# Shaping an antibody against a FeoA family protein

The surface this antibody covers is mostly strands and loops, with a helix along one edge. It mixes hydrophobic side chains, charged groups and exposed backbone, and belongs to a FeoA family protein from Massilicoli timonensis.

Target: MRADELASGACAKIAKIDVPAKLHDHFFHQGIYAGAKICFLRCAPLHDPLLFEIEGIFFAIRRKDAHQILLKE

Starting antibody Fv: VH: QVQLQESGPGLVAPSQSLSITCTVSGFSDTDYTINWVRQPPGKGLEWLGMIRSSGSANYNSALKSRLSISKDNSKSQVFLKMNSLHTDDTARYYCARLMDAGKAYWGQGTTVTVSS VL: DIVLTQSPASLSASVGETVTITCRASGNIILLVAWYQQKQGKSPQLLVYYAGYLADGVPSRFSGSGSGTQYSLKINSLQPDDFGSYYCQHISILITFGGGTKLEIK

Structure prediction before any mutation:
Amino acid sequence: MRADELASGACAKIAKIDVPAKLHDHFFHQGIYAGAKICFLRCAPLHDPLLFEIEGIFFAIRRKDAHQILLKE
Amino acid sequence: QVQLQESGPGLVAPSQSLSITCTVSGFSDTDYTINWVRQPPGKGLEWLGMIRSSGSANYNSALKSRLSISKDNSKSQVFLKMNSLHTDDTARYYCARLMDAGKAYWGQGTTVTVSS
Amino acid sequence: DIVLTQSPASLSASVGETVTITCRASGNIILLVAWYQQKQGKSPQLLVYYAGYLADGVPSRFSGSGSGTQYSLKINSLQPDDFGSYYCQHISILITFGGGTKLEIK
């Protein structure tokens, strides 16, 4: 399962992060890595980007990038 | 029922330290983030910092040198410490869980007065 | 760091009027905006998040909009219970509040 496939209000643990290097570095500096809890909240009015909460930090992540965040089952 | 409750000293002298406890109850898990926000009398809201379930914290950059946020998961408590107080630190101090699935939970706040 | 500038700082209006409060960010905040209402002596309450989603139990006469650096909260058909202070909030790594808008009855 990938982060863009979560239902609204659903949470999971991150298995792997394969996002572009800038976004990956941004997550890493915030202490966000495999095992972190990610929750999907809402999409923007135009259905992209997606609003996530990861370890108490809010991110607007495009669907294509969220698809590169692999979740534990 | 989710509840947050602040407990603080009320009156503190300048140059001393402030310590406030946030007691958290009613969450179904321990994976929660707690924010600290203050409001001086008649003024706006100012974010102070946050602590994650892991124990790592982020701080308001203007106040970072004077702030420390810590937690005790076994007691469901989060602690705010602020050093080198001056009268401008007089405010109502809140703990809150912000934006949890479209909801926000705020404590009632505790008033701290910094005065001689 | 992102700075949020709210306008107006205060506003007088009559019951039944429609008002708009604005929040300008110093940089693009990508819809990461929430709006809070605070009544005298009470804790803030969430009205709107992610620029335009209403929090649970918030009447539909409240609406949020905007993109980029410009965001607005609109209140249609003001009710007596709507008077108080309103704050925008940037929801990111570093949380920032706007300076507030006090809405008073005329």
């Amino acid at each position: 399962m990938r982060a863009d496939e979560l239902a609204s209000g659903a949470c999971a643990k991150i298995a792997k992060i394969d996002v572009p290097a800038k976004l990956h570095d941004h997550f890493f500096h915030q202490g966000i890595y495999a095992g972190a809890k990610i929750c999907f909240l809402r999409c923007a009015p135009l259905h992209d980007p997606l609003l996530f909460e990861i370890e108490g930090i809010f991110f607007a992540i495009r669907r294509k990038d969220a698809h590169q965040i692999l979740l534990k089952e | 029922q989710v509840q947050l409750q602040e407990s603080g000293p009320g009156l503190v002298a300048p140059s001393q330290s402030l310590s406030i406890t946030c007691t958290v109850s009613g969450f179904s898990d321990t994976d929660y983030t707690i924010n600290w926000v203050r409001q001086p009398p008649g003024k706006g809201l100012e974010w102070l910092g946050m602590i994650r379930s892991s124990g790592s914290a982020n701080y308001n950059s203007a106040l970072k040198s004077r702030l420390s946020i810590s937690k005790d998961n076994s007691k469901s408590q989060v602690f705010l410490k602020m050093n080198s107080l001056h009268t401008d630190d007089t405010a109502r101090y809140y703990c809150a869980r912000l934006m949890d699935a479209g909801k926000a939970y705020w404590g009632q706040g505790t008033t701290v007065t910094v005065s001689s | 760091d992102i700075v949020l500038t709210q306008s107006p700082a205060s506003l007088s209006a009559s019951v039944g009027e429609t008002v708009t409060i604005t929040c300008r960010a110093s940089g693009n905040i990508i819809l990461l905006v929430a709006w809070y209402q605070q009544k005298q002596g009470k804790s803030p309450q969430l009205l709107v998040y992610y620029a335009g989603y209403l929090a649970d139990g918030v009447p539909s006469r409240f609406s949020g909009s905007g993109s980029g650096t410009q965001y607005s909260l609109k209140i249609n058909s003001l009710q007596p219970d709507d008077f108080g202070s309103y704050y925008c909030q940037h929801i990111s790594i570093l949380i920032t509040f706007g300076g507030g808008t006090k809405l008073e009855i005329k």

Every structure and every effect on binding here is a computational prediction, with nothing measured. H: and L: mark the antibody's heavy and light chains, each numbered sequentially, and residues without a prefix belong to the target. Each variant is built on the baseline, the best design so far, and replaces it only by doing better.

## 1. L:I30V

Does L:I30V give a binder at least as good as the baseline?

Prediction: Yes, it roughly matches it.

This CDR-L1 isoleucine rests against A60, and valine does the same. The extra carbon appears dispensable, but removing it gains nothing, so isoleucine stays.

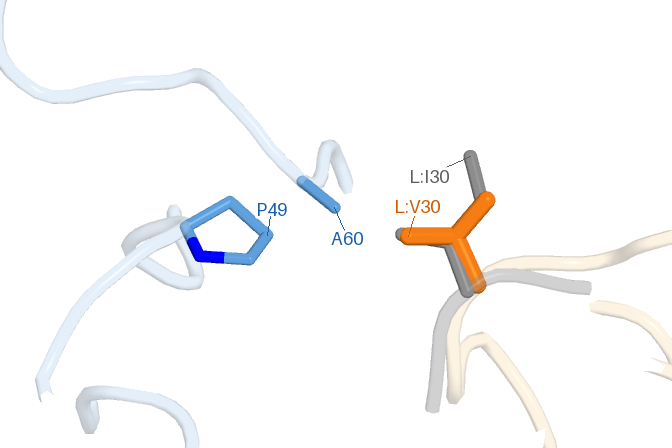
L:I30V near P49 and A60, with the old side chain gray, the new one orange and target residues blue. In every panel, a dashed line is a polar contact in that particular model; only those that persist from model to model count as bonds in the text.

## 2. L:Y53E

Does the L:Y53E variant bind less well than the baseline?

Prediction: Yes, less well.

In CDR-L2, L:Y53 lies against R42 and C43 and hydrogen-bonds to the C43 backbone. Glutamate could in principle pair with R42, yet the variant cannot be placed reliably on the target. Charge seems a poor substitute for the tyrosine's fit.

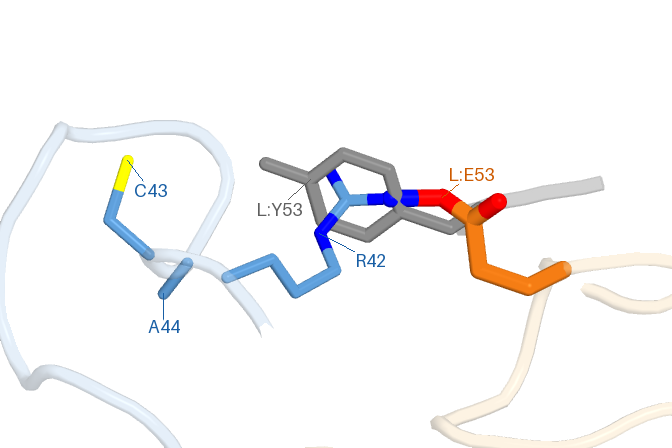
L:Y53E with R42, C43 and A44.

## 3. L:Y53L

Should we expect L:Y53L to leave binding intact, or change it?

Prediction: Change it, for the worse.

Leucine is hydrophobic, but it is shorter than tyrosine and its side chain cannot hydrogen-bond to C43. The binding geometry becomes uncertain, suggesting that a greasy side chain alone is not enough.

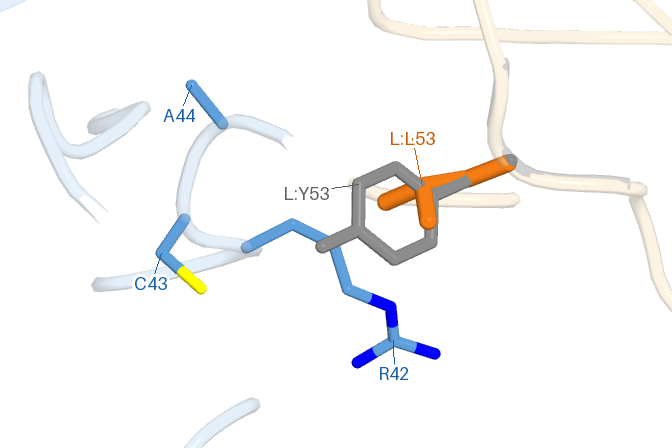
L:Y53L laid onto the earlier design's pose, beside R42, C43 and A44.

## 4. H:A101G/L:L31R/L:Y53W/L:S92A

After H:A101G/L:L31R/L:Y53W/L:S92A, does the antibody attach better than before?

Prediction: No, it attaches less well.

In the baseline, L:L31 sits against A44 and L:Y53 against R42 and C43, while H:A101 and L:S92 only graze L41 and F58. The variant has no dependable placement. The new charge near A44 or the bulky tryptophan could be responsible, but the mutations cannot be judged separately.

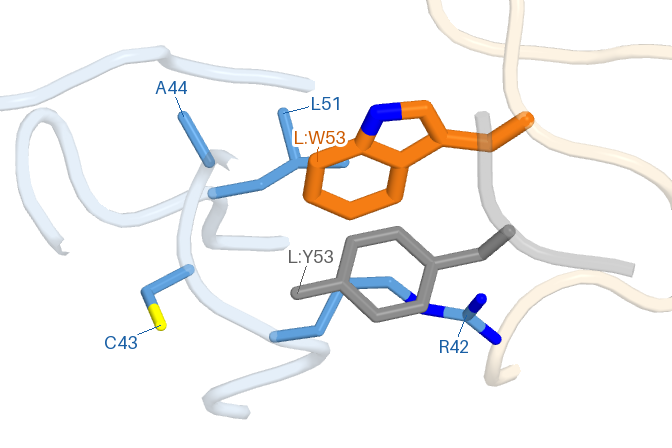
L:Y53W with R42, C43, A44 and L51.

## 5. H:T33R/H:R52Y/L:I91W/L:S92V

Does H:T33R/H:R52Y/L:I91W/L:S92V favour binding or disfavour it?

Prediction: It disfavours it.

H:T33 normally contacts G56, and H:R52 lies along E55 and I57, hydrogen-bonding to the E55 backbone. L:I91 packs against F58, which L:S92 just brushes. With all of them replaced, no clear binding arrangement emerges. Crowding from larger side chains is plausible, as is the loss of the arginine's bond.

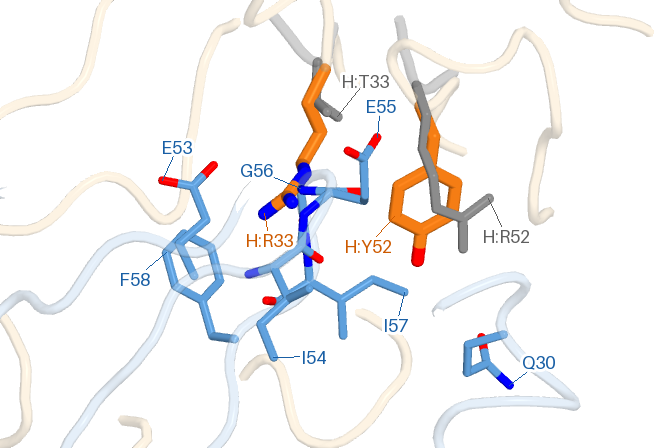
H:R52Y and H:T33R laid onto the earlier design's pose, near Q30 and the stretch from E53 to F58.

## 6. H:S56R

We need a binder at least as good as the baseline. Does H:S56R clear that bar?

Prediction: Yes, and surpasses it.

The CDR-H2 serine has no consistent partner. Arginine reaches the helix, hydrogen-bonding to the backbone of H29 and Q30 and packing against Q30 and G31. Carbonyls at a helix end are natural partners for its positive tip, which probably explains the gain. Although L:Y53 stops packing against C43, H:S56R joins the baseline.

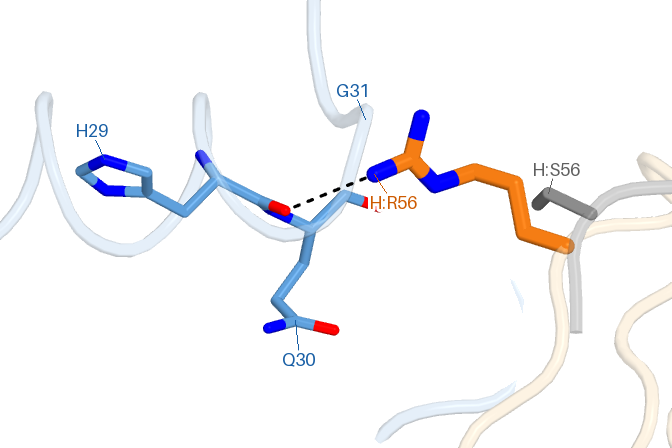
H:S56R with H29, Q30 and G31.

## 7. H:S53Y

Does H:S53Y weaken binding relative to the baseline?

Prediction: No, it binds about as well.

This CDR-H2 serine skims E55, and the tyrosine finds no lasting contact. Elsewhere, L:Y53 regains its packing against C43 while H:N58 loses a hydrogen bond to Q30. The ring seems to add nothing, and serine stays.

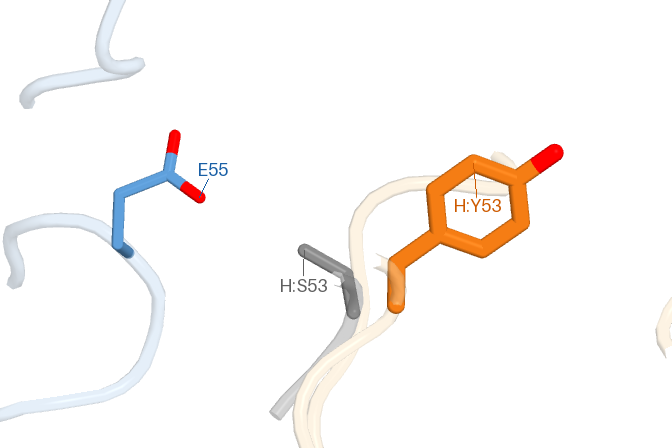
H:S53Y beside E55.

## 8. L:Y53P

Will L:Y53P leave binding intact, or change it?

Prediction: Change it, very much for the worse.

Proline removes the aromatic ring that covers R42 and the group that likely bonds to the C43 backbone. It also constrains the antibody's own backbone and may distort CDR-L2. The variant's position on the target is left unresolved.

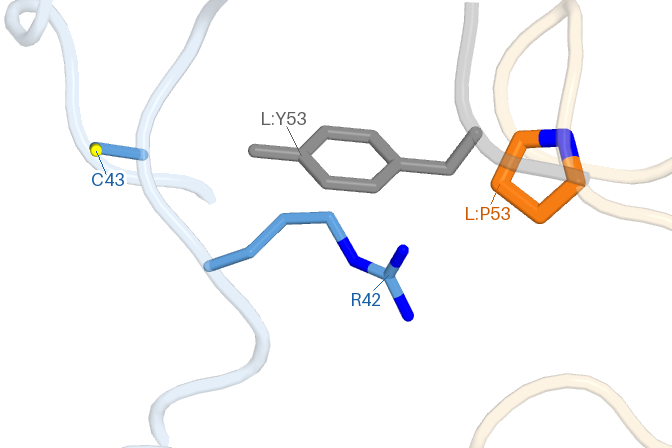
L:Y53P with R42 and C43.

## 9. L:S92N

With L:S92N, does the antibody hold the target better than before?

Prediction: No, about as before.

The CDR-L3 serine only brushes I57 and F58, whereas asparagine hydrogen-bonds to the F58 backbone. A new bond must repay the cost of stripping water from both partners, and this one may only break even. It is not kept.

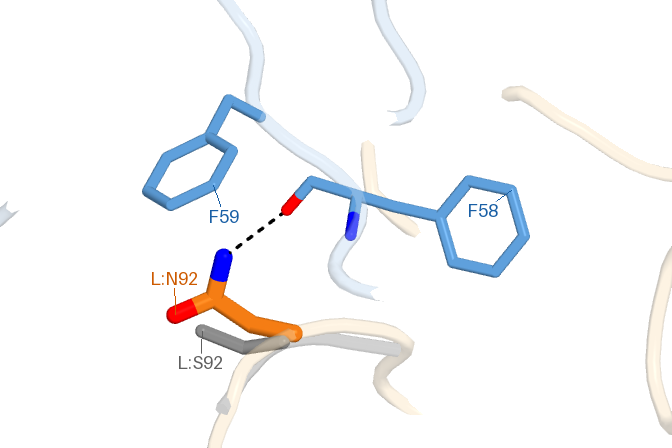
L:S92N with F58 and F59.

## 10. L:Y53F

Does L:Y53F favour binding or disfavour it?

Prediction: It strongly disfavours it.

Phenylalanine keeps the ring that lies against R42 but lacks the hydroxyl, the likely link to the C43 backbone. No trustworthy placement results. This baseline may depend on that bond, though without a reliable structure the explanation is tentative.

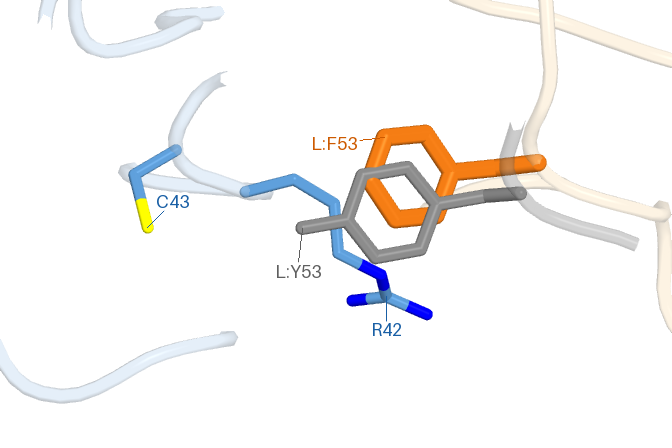
L:Y53F with R42 and C43.

## 11. H:R97F

Is the H:R97F variant at least as good as the baseline?

Prediction: No, it falls short.

H:R97, in CDR-H3, makes only glancing contact with E53, and phenylalanine has no stable contact at all. Opposite charges attract even without close packing, so the arginine may contribute more than its light touch suggests.

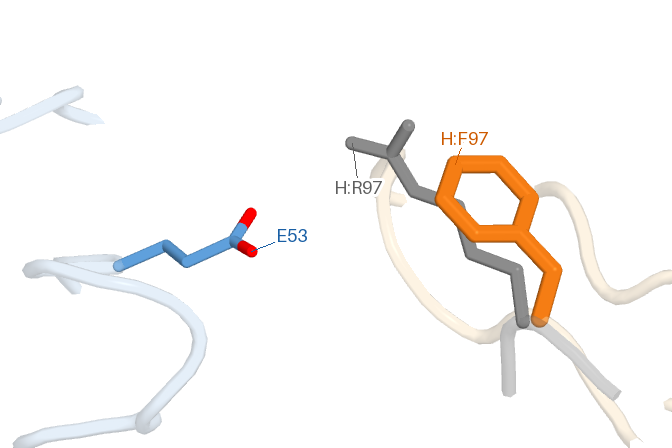
H:R97F beside E53.

## 12. L:Y49I

Does the L:Y49I variant bind less well than the baseline?

Prediction: Yes, it binds more weakly.

This framework tyrosine both packs against R42 and hydrogen-bonds to it. Isoleucine hardly reaches R42, and a new bond from H:S54 to E55 does not compensate. A flat ring with a polar tip appears to suit the target's arginine better.

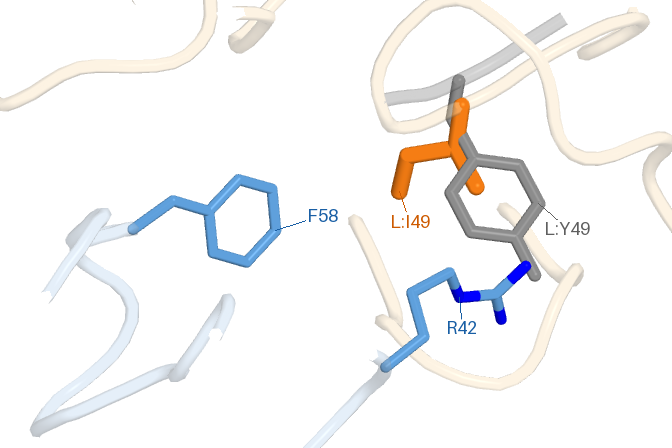
L:Y49I with R42 and F58.

## 13. H:A101L

Should we expect H:A101L to preserve binding, or change it?

Prediction: Change it, for the better.

In the current baseline, this CDR-H3 alanine makes no persistent contact. Leucine extends far enough to pack against L41, probably shielding hydrophobic surface that alanine leaves exposed. H:A101L is carried forward alongside H:S56R.

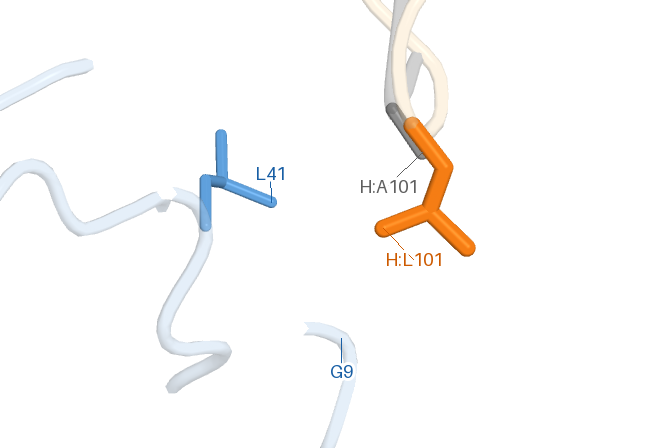
H:A101L with G9 and L41.

## 14. H:S54R/L:V33L/L:G52Y/L:I93A

After H:S54R/L:V33L/L:G52Y/L:I93A, does the antibody attach better than before?

Prediction: Yes, it attaches better.

In CDR-H2, H:R54 packs against E55 and forms a salt bridge with it, where serine only grazed it. In CDR-L2, L:Y52 meets P45, where glycine had no steady contact. L:A93 keeps the isoleucine's contacts with Q30 and I57 but gives up H26. Position L:33 stays off the interface.

Elsewhere, H:R97 gains a salt bridge with E53, H:R52 recovers its bond to the E55 backbone, and L:Y50 stops packing against R42. Charge pairing and ring-on-proline packing are both plausible contributors, but no single mutation can take the credit. The whole set enters the baseline.

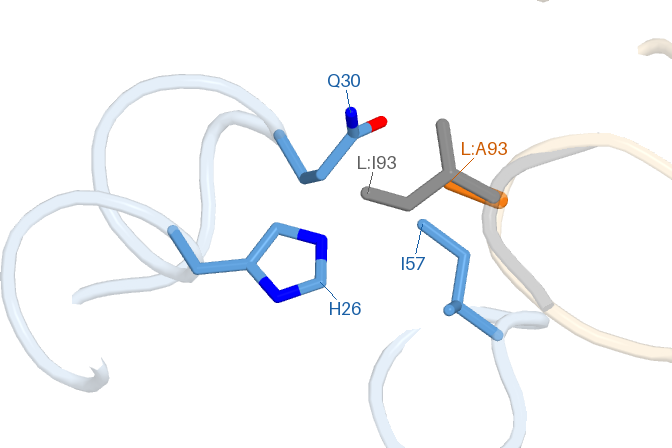
L:I93A with H26, Q30 and I57.

## 15. H:M99A/L:Y53F/L:I91G/L:A93G

Does H:M99A/L:Y53F/L:I91G/L:A93G help binding or hinder it?

Prediction: It hinders it severely.

H:M99 and L:I91 both press against F58, and L:A93 meets Q30 and I57. Their smaller replacements lose these contacts, and the antibody sits differently, with L:F53 against C43, A44, P49 and L51 instead of R42. Uncovering F58 is a likely cause, though it is not tested alone.

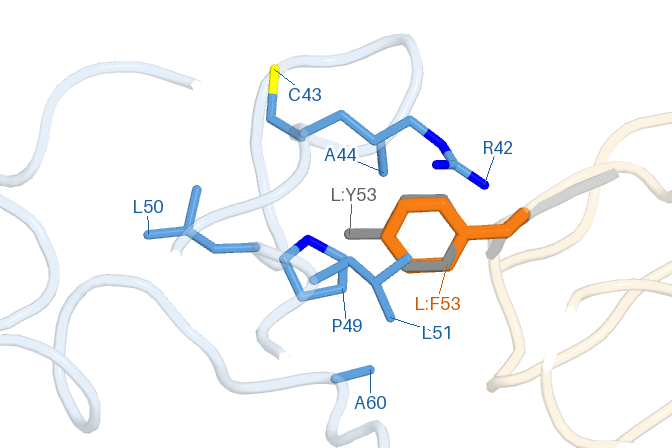
L:Y53F with the old binder laid onto the new pose, near R42, C43, A44, P49, L51 and A60.

## 16. L:L32P

Does L:L32P clear the bar set by the baseline?

Prediction: No, it falls far short.

This CDR-L1 leucine covers F58 and A60, while proline merely brushes L51. H:R52 also loses its bond to the E55 backbone, and added packing of H:L101 on G9 and L:Y50 on R42 is no rescue. Proline probably leaves a hydrophobic gap and may also bend the loop.

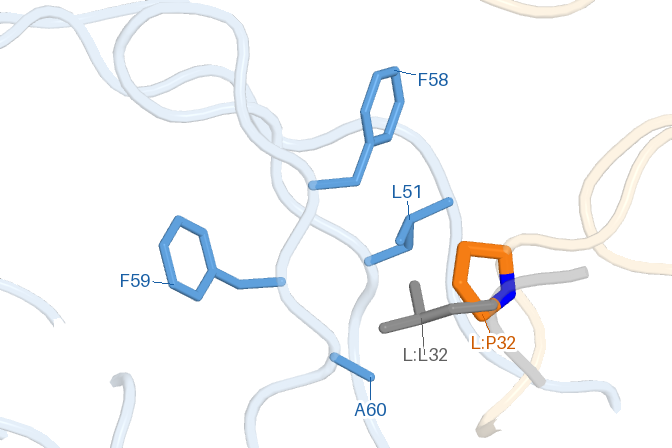
L:L32P with L51, F58, F59 and A60.

## 17. L:Y53F

On the current baseline, does L:Y53F alone make the antibody bind less well?

Prediction: No, it binds about as well.

The bond to the C43 backbone goes, but the ring stays against R42 and picks up P45, while H:L101 gains contact with G9. The same mutation was very costly in variant 10. Contacts acquired since then, perhaps including neighbouring L:Y52 on P45, may make the hydroxyl dispensable. With no gain, tyrosine stays.

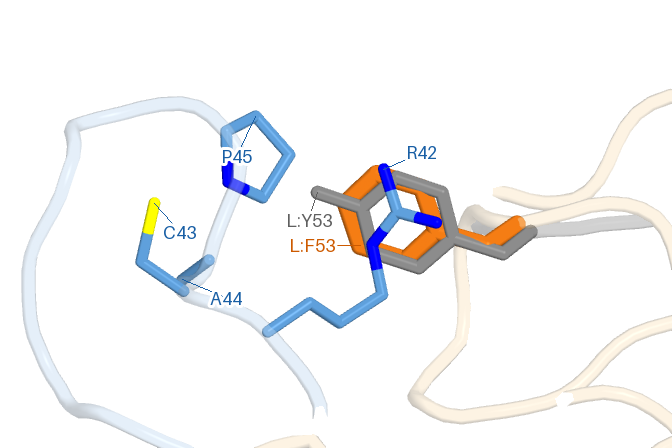
L:Y53F with R42, C43, A44 and P45.

## 18. H:D31G/H:R97N/H:L101K/L:Y50N

Does H:D31G/H:R97N/H:L101K/L:Y50N leave binding intact, or change it?

Prediction: It changes it, greatly for the worse.

The salt bridges from H:D31 to K37 and H:R97 to E53 vanish, along with the packing of H:L101 on L41. L:N50 keeps L51 and bonds to R42, but loses the tyrosine's packing on C43 and A44 and its bond to the P49 backbone. L:L32 also leaves A60, and L:Y49 no longer bonds to R42. The damage is too widespread to pin on one mutation.

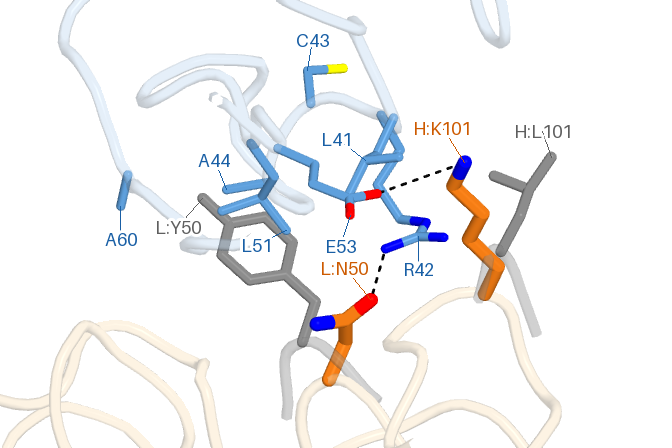
L:Y50N and H:L101K with L41, R42, C43, A44, L51, E53 and A60.

## What this target wants

The best design overall is variant 14, carrying H:S54R/H:S56R/H:A101L/L:V33L/L:G52Y/L:I93A. It is predicted to bind far better than the starting antibody, with moderate confidence in the modelled interface.

Final design: VH: QVQLQESGPGLVAPSQSLSITCTVSGFSDTDYTINWVRQPPGKGLEWLGMIRSRGRANYNSALKSRLSISKDNSKSQVFLKMNSLHTDDTARYYCARLMDLGKAYWGQGTTVTVSS VL: DIVLTQSPASLSASVGETVTITCRASGNIILLLAWYQQKQGKSPQLLVYYAYYLADGVPSRFSGSGSGTQYSLKINSLQPDDFGSYYCQHISALITFGGGTKLEIK

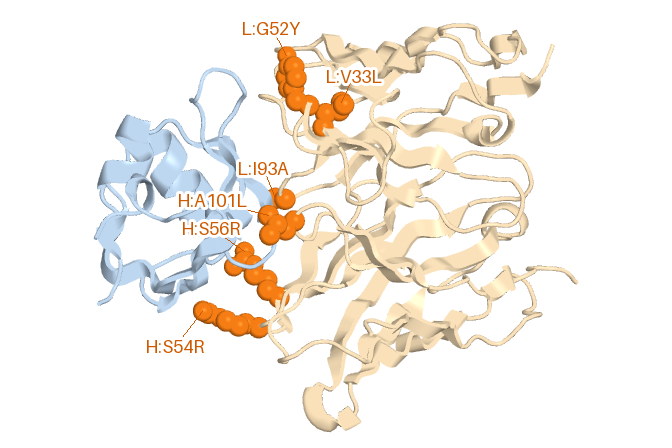
The final complex, with the target pale blue, the binder pale orange and side chains that differ from the start as orange spheres.

The predictions favour hydrophobic cover over the target's strands: H:M99, L:I91 and L:L32 around F58, and leucine at H:101 against L41. Isoleucine or valine serves at L:30 against A60.

Along the stretch from R42 to L51, they favour aromatic rings. The tyrosines at L:49, L:50 and L:53 combine packing with hydrogen bonds, and L:Y52 covers P45. Tyrosine is the safest choice at L:53, since phenylalanine holds up only in the later baseline.

Around the rim, they favour long polar side chains and complementary charges. H:R56 and H:R52 engage exposed backbone at the helix end and E55, while H:R54 pairs with E55, H:R97 with E53 and H:D31 with K37. Of these, only H:56 and H:97 were tested singly.

The predictions argue against proline at L:32 or L:53, non-aromatic replacements at L:49 or L:53, and combinations that uncover F58 or strip away the salt bridges.